Design review of a minibinder against the DMC1 homolog

The target was the meiotic recombination protein DMC1 homolog from Mesangiospermae.

Target sequence: MMASLKAEETSQMQLVEREENDEDEDLFEMIDKLIAQGINAGDVKKLQEAGIHTCNGLMMHTKKNLTGIKGLSEAKVDKICEAAEKIVNFGYMTGSDALIKRKSVVKITTGCQALDDLLGGGIETSAITEAFGEFRSGKTQLAHTLCVTTQLPTNMKGGNGKVAYIDTEGTFRPDRIVPIAERFGMDPGAVLDNIIYARAYTYEHQYNLLLGLAAKMSEEPFRILIVDSIIALFRVDFTGRGELADRQQKLAQMLSRLIKIAEEFNVAVYMTNQVIADPGGGMFISDPKKPAGGHVLAHAATIRLLFRKGKGDTRVCKVYDAPNLAEAEASFQITQGGIADAKD

Starting binder sequence: SKSEEIERLIRELQRAIRRAAGVSDEPADQERASAKVLARARRLHDAGMSAREAKFLVAAASLKLGVSDALFDLLMEEFDRQFGRDLRREQ

A model of the two together, with the target as the first chain:
Amino acid sequence: MMASLKAEETSQMQLVEREENDEDEDLFEMIDKLIAQGINAGDVKKLQEAGIHTCNGLMMHTKKNLTGIKGLSEAKVDKICEAAEKIVNFGYMTGSDALIKRKSVVKITTGCQALDDLLGGGIETSAITEAFGEFRSGKTQLAHTLCVTTQLPTNMKGGNGKVAYIDTEGTFRPDRIVPIAERFGMDPGAVLDNIIYARAYTYEHQYNLLLGLAAKMSEEPFRILIVDSIIALFRVDFTGRGELADRQQKLAQMLSRLIKIAEEFNVAVYMTNQVIADPGGGMFISDPKKPAGGHVLAHAATIRLLFRKGKGDTRVCKVYDAPNLAEAEASFQITQGGIADAKD
Amino acid sequence: SKSEEIERLIRELQRAIRRAAGVSDEPADQERASAKVLARARRLHDAGMSAREAKFLVAAASLKLGVSDALFDLLMEEFDRQFGRDLRREQ
């Protein structure tokens, strides 16, 4: 920051406001820029009259919501949204630029600065992040928060993309999404419409959903795949004598598919896992909780996070198997608006 | 023009949020910073911006500019308190 520039601005009243504004780079694209993209000025005026004055704010509306504006047909809304997306995320893009952008890792804010710092900026695309811990330890609350923060623009620490959510636990709550979306000033209906949800009841169903999802991701801009939880159906569907080797083989196949999806589509995979008692750790203190899935799951995950309860609404996230990192923990709080930094 | 006025008001909001990002953890400082940010959001709403869009701008700029989480939560709580009627009307 240039201190001399500020002093100069203070000495001239008319220049002070202009000089201070010159220090602030524009974070938002004015809705008028749609005109340069071929949108009729009258249609832009209709957006302004509806209270929409930035392309960034426009992108937070559903197409259904926008067609509710008098005089904006579905066809007009389609063109408007396409133009706004180009302005907000990237202007002109060649096929080569699109390939480069697609392979660039994006970090999606968790909604909690301390947790983002622990993760090096947020949940990474093109990678698998595993969260394990007891129920009510915050894993699913983070999953719900990510359903919203993923849809924020990338220049605002979001993922700028849709959410896929595979639920084996029956714990997805659309009504939980509403206050989280409201926290970020987003239309809850738009946010919900950009979440593709499926409940899985068997291992085969879960695997088939991944196949269908990959096809969907080739057509639409997804940025995260949430699996809550990765192991539960394997523990139910593979229980008998001699089934352990088959279970581990099928789990490896599932995880191989997940990492290929993550890499091919540059999406984050956030998966939750159950804890089991460590046979050596249950009676000893060295490692009392271990993620399920054993060696196979440990090799697939890029980052493994242990969630545990703290005091009250506070939870703690620790990077699992991170030696020498006394600073490898972050606290967060469960709020109506999702996860946030803990208050004392 | 009206569009130029809105753009200027957005820049004023951004500047207030940038200043808020540098505010100490003292509650009085945070309350003053919050009041300044919300005054700019009020100007935007009075000029024609929906309360929902103004809230989105405050939230998004606060994340980008590194406002502390305590102050972010205060901003959202105060925004809802001051604009709650408008937010409900816009739903």

All structures and outcomes described here are a model's predictions, unverified by experiment.

Trial 1. With glutamate in place of Leu63 and arginine in place of Met76, the binder was predicted to associate less readily than the starting design, the first reference. Leu63, in helix 3, had rested against target Phe184, its backbone hydrogen-bonded to target Lys157, while Met76, in helix 4, had grazed target Arg183. The binder shifted, and neither new residue found a steady partner.

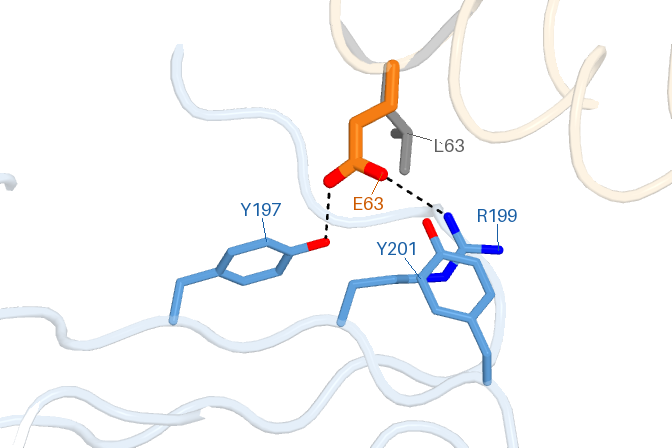
Glutamate (orange) in place of Leu63 (gray, old binder overlaid on the new pose), with target Tyr197, Arg199 and Tyr201 (blue). Dashes in these pictures mark polar contacts in a single prediction; the discussion ignores those that don't recur across predictions.

Trial 2. Modelling put glutamine in place of Leu63, again with arginine in place of Met76, above the reference. The binder moved: Gln63 lay against target Phe265 and hydrogen-bonded to its backbone, while Arg76 brushed target Glu219, Glu220 and Pro221. Only position 63 differed from trial 1, suggesting that a neutral amide suited it better than a negative charge. This variant became the reference.

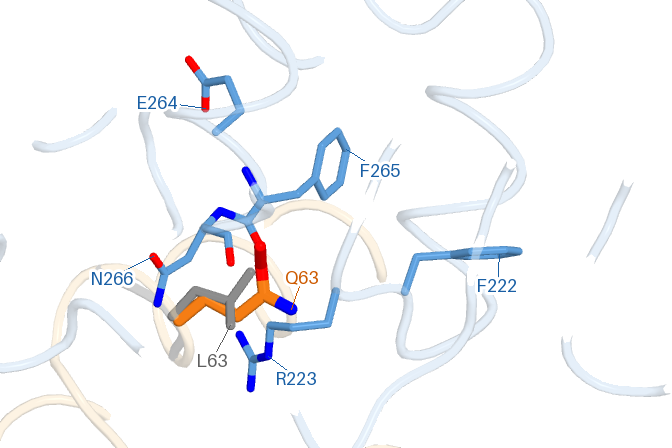
Glutamine in place of Leu63, overlaid in the new pose, with target Phe222, Arg223 and Phe265.

Trial 3. Predicted affinity with arginine in place of Glu12 was essentially unchanged. Neither side chain at this helix 1 position made steady contact with the target, which probably explains why reversing the charge mattered little. Glu12 stayed.

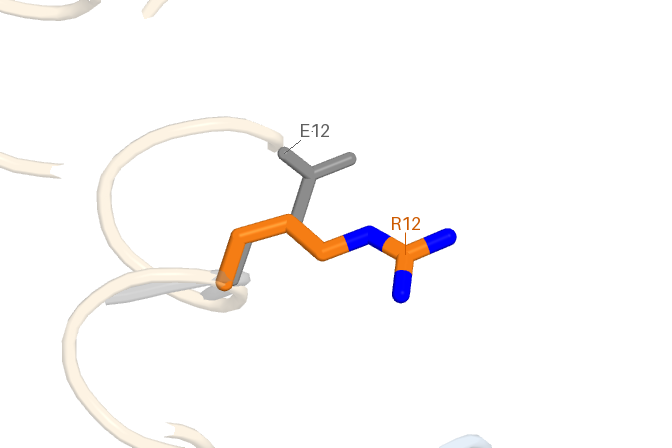
Arginine in place of Glu12, with no target residue close enough to draw.

Trial 4. The computed effect of aspartate in place of Arg18 and isoleucine in place of Leu57 was weaker binding, and both were dropped. Position 18, in helix 1, lost its hydrogen bond to the backbone of target Glu23, whereas position 57, in helix 3, still touched target Phe28. That acidic target loop may have disfavored aspartate, but the replacements were not tested separately.

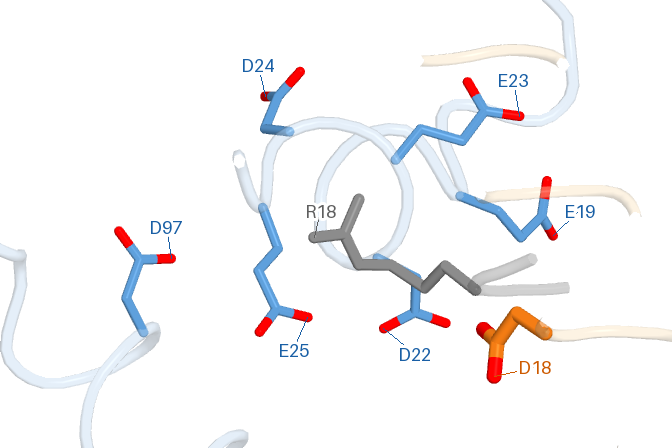
Aspartate in place of Arg18, with target Asp22, Glu23, Asp24 and Glu25.

Trial 5. Glutamine in place of Arg52 and alanine in place of Gln63 made no real difference to predicted affinity. Arg52, in helix 3, had hydrogen-bonded to the backbone of target Met60 and leaned on target His61; glutamine only skimmed the latter. Ala63 still touched target Phe265, without the hydrogen bond. Neither bond appeared essential, and the reference stood.

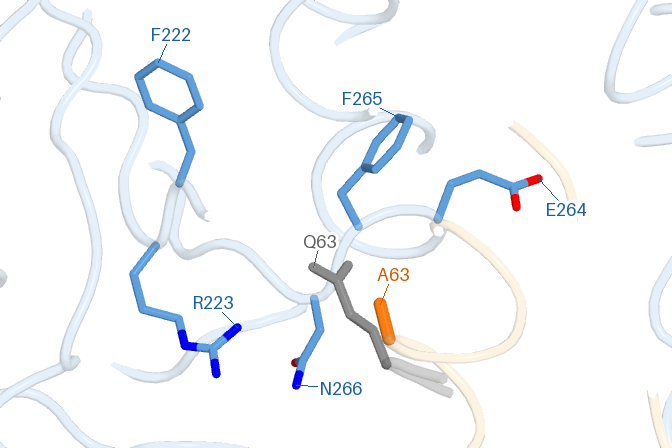
Alanine in place of Gln63, with target Phe222, Phe265 and Asn266.

Trial 6. With valine in place of Lys55, the binder was predicted to underperform the reference by a wide margin. The lysine had reached from helix 3 to target Ser218 and Glu219; valine held no steady contact. The binder shifted, and its Phe56 and Gln63 both left target Phe265. Length and positive charge probably suited this acidic spot, and Lys55 was kept.

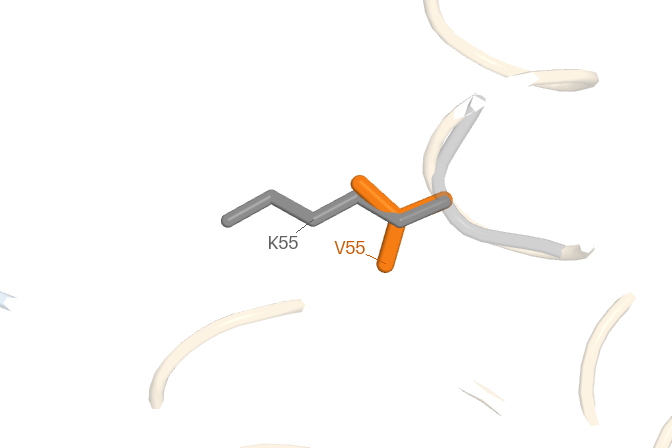
Valine in place of Lys55, overlaid in the new pose, with no target residue close enough to draw.

Trial 7. The variant with asparagine in place of Gln63 and tyrosine in place of Gly66 associated less readily in the model and was set aside. Asn63 preserved glutamine's interactions with target Phe265. Tyr66, in the loop after helix 3, met target Ser104 and Val106, where glycine had had no steady partner. These contacts did not explain the loss.

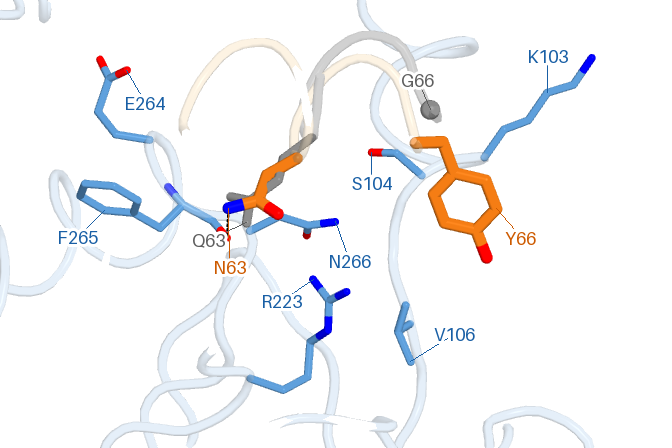
Asparagine in place of Gln63 and tyrosine in place of Gly66, with target Ser104, Val106 and Phe265.

Trial 8. The prediction put histidine in place of Gln63 level with the reference. Histidine lay against target Phe265 but lacked glutamine's hydrogen bond to its backbone. As with alanine, that bond seemed dispensable. Gln63 remained.

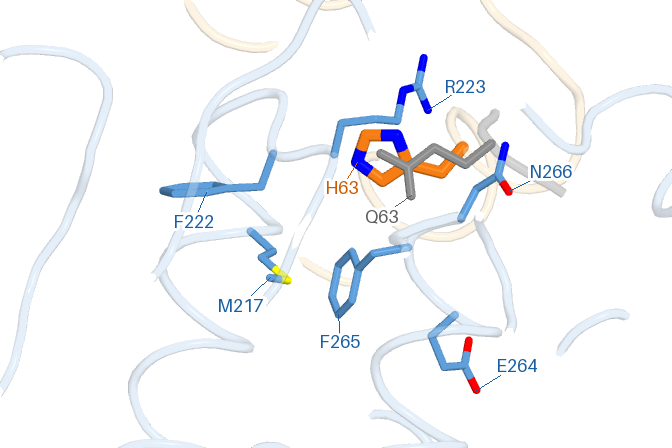
Histidine in place of Gln63, with target Met217, Phe222 and Phe265.

Trial 9. Predicted affinity fell with leucine in place of Ala60 and isoleucine in place of Ala61. Both helix 3 alanines had sat against target Phe28. Leu60 instead met target Asn56 and Glu264, and Ile61 scarcely reached target Leu27. The larger pair probably fitted poorly around the aromatic ring, though neither could be blamed alone. The alanines stayed.

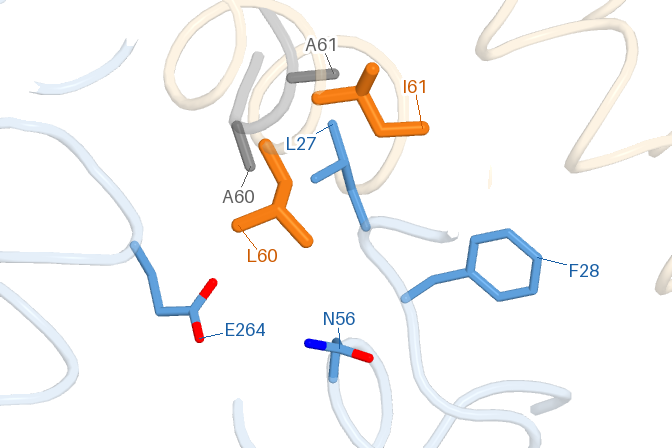
Leucine in place of Ala60 and isoleucine in place of Ala61, with target Leu27, Phe28, Asn56 and Glu264.

Trial 10. The modelled effect of arginine in place of Glu7 was neutral. This helix 1 replacement removed a like-charge pairing with target Asp26 and preserved contact with target Met30. The repulsion had presumably cost little, and the reference was retained.

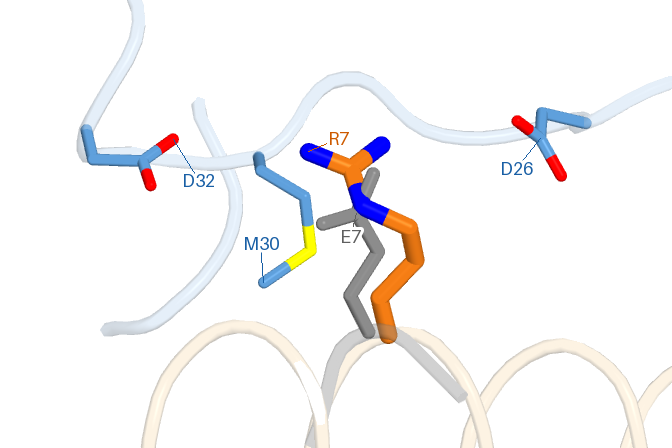
Arginine in place of Glu7, with target Asp26, Met30 and Asp32.

Trial 11. Serine in place of Ile6 brought no real change in expected affinity and was not adopted. Isoleucine, in helix 1, had packed against target His53, whereas serine hydrogen-bonded to it. One interaction may have compensated for the other.

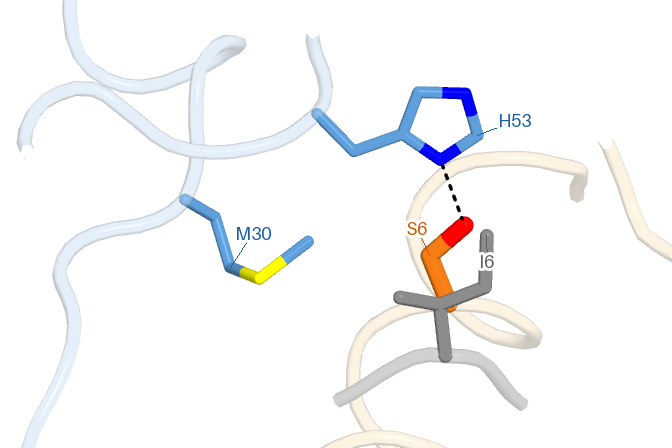
Serine in place of Ile6, with target Met30 and His53.

Trial 12. With arginine in place of Phe56 and asparagine in place of Asp69, predicted binding fell far short of the reference. Phe56, in helix 3, had nestled among target Phe28, Asn56, Gly57, Met60 and Phe265; of these, arginine retained only Met60. Position 69, in helix 4, lost its salt bridge to target Arg223, instead touching target Pro221 and hydrogen-bonding to the backbone of target Asn160. Losing the ring from a largely nonpolar site was a plausible cause, though not isolated. Both replacements were discarded.

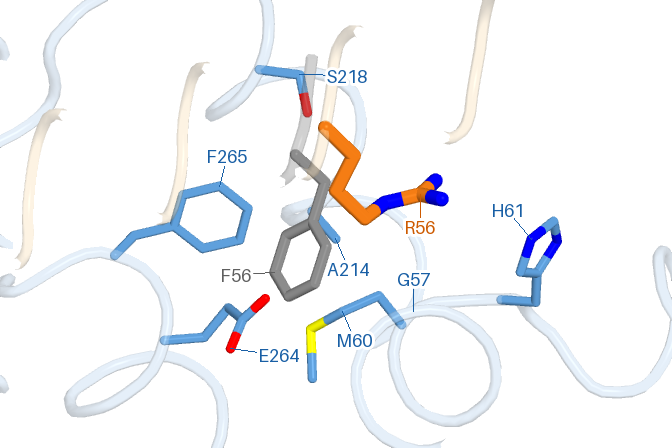
Arginine in place of Phe56, with target Gly57, Met60 and Phe265.

Trial 13. With asparagine in place of Gly66, the binder was predicted to associate more readily and became the reference. Where glycine had made no lasting contact, asparagine hydrogen-bonded to the target's Arg223, Asn266 and Ser104 backbone. A compact amide, able to donate and accept hydrogen bonds, probably suited this polar site better than the bulky tyrosine of trial 7, although that variant also changed position 63.

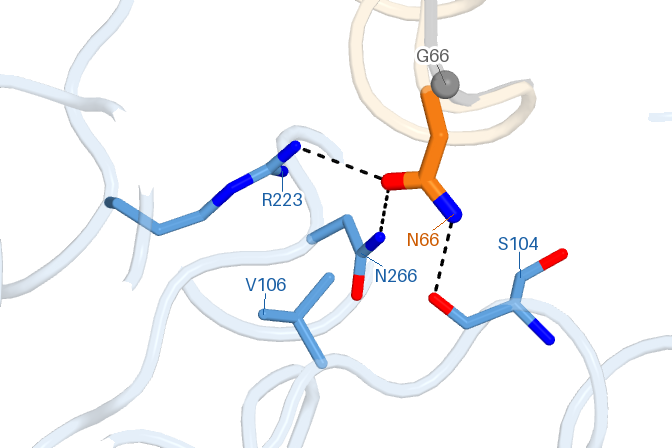
Asparagine in place of Gly66, overlaid in the new pose, with target Ser104, Arg223 and Asn266.

Trial 14. Modelling ranked tyrosine in place of Asp73 above the new reference, and it was kept. The helix 4 aspartate had only grazed target Pro221, while tyrosine lay against target Glu220 and Pro221. The ring probably added useful packing, and removing a negative charge beside an acidic stretch may also have helped.

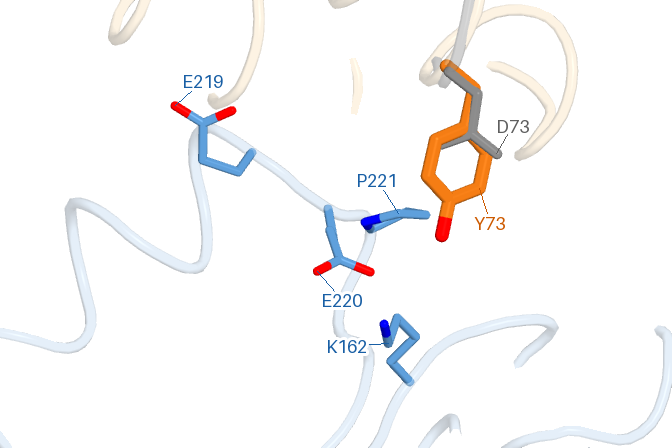
Tyrosine in place of Asp73, with target Lys162, Glu220 and Pro221.

The best design, from trial 14, carried Gln63, Asn66, Tyr73 and Arg76 and was predicted to bind far better than the start, with a confidently modelled interface.

Final binder sequence: SKSEEIERLIRELQRAIRRAAGVSDEPADQERASAKVLARARRLHDAGMSAREAKFLVAAASQKLNVSDALFYLLREEFDRQFGRDLRREQ

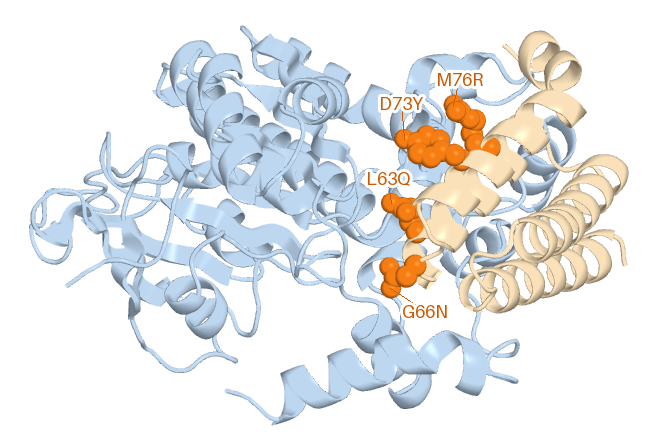
The final complex, with the target pale blue, the binder pale orange and side chains that differ from the start as orange spheres.

Overall, the predictions favored a nonpolar face on binder helix 3: an aromatic ring at 56 against target Met60 and Phe265, and Leu57 with small residues at 60 and 61 against target Phe28. Binder Glu53, never varied, hydrogen-bonded to target His53 and Thr54. Around this core, they favored a long, positive side chain at 55 facing target Glu219, which binder Arg76 also bridged; glutamine at 63, with histidine or alanine tolerated; a compact amide at 66; and tyrosine at 73 against target Pro221. Binder positions 6, 7 and 12 tolerated the replacements tried. The predictions argued against valine at 55 and glutamate at 63 and, from paired replacements only, against arginine at 56, aspartate at 18, and bulk at 60, 61 or 66.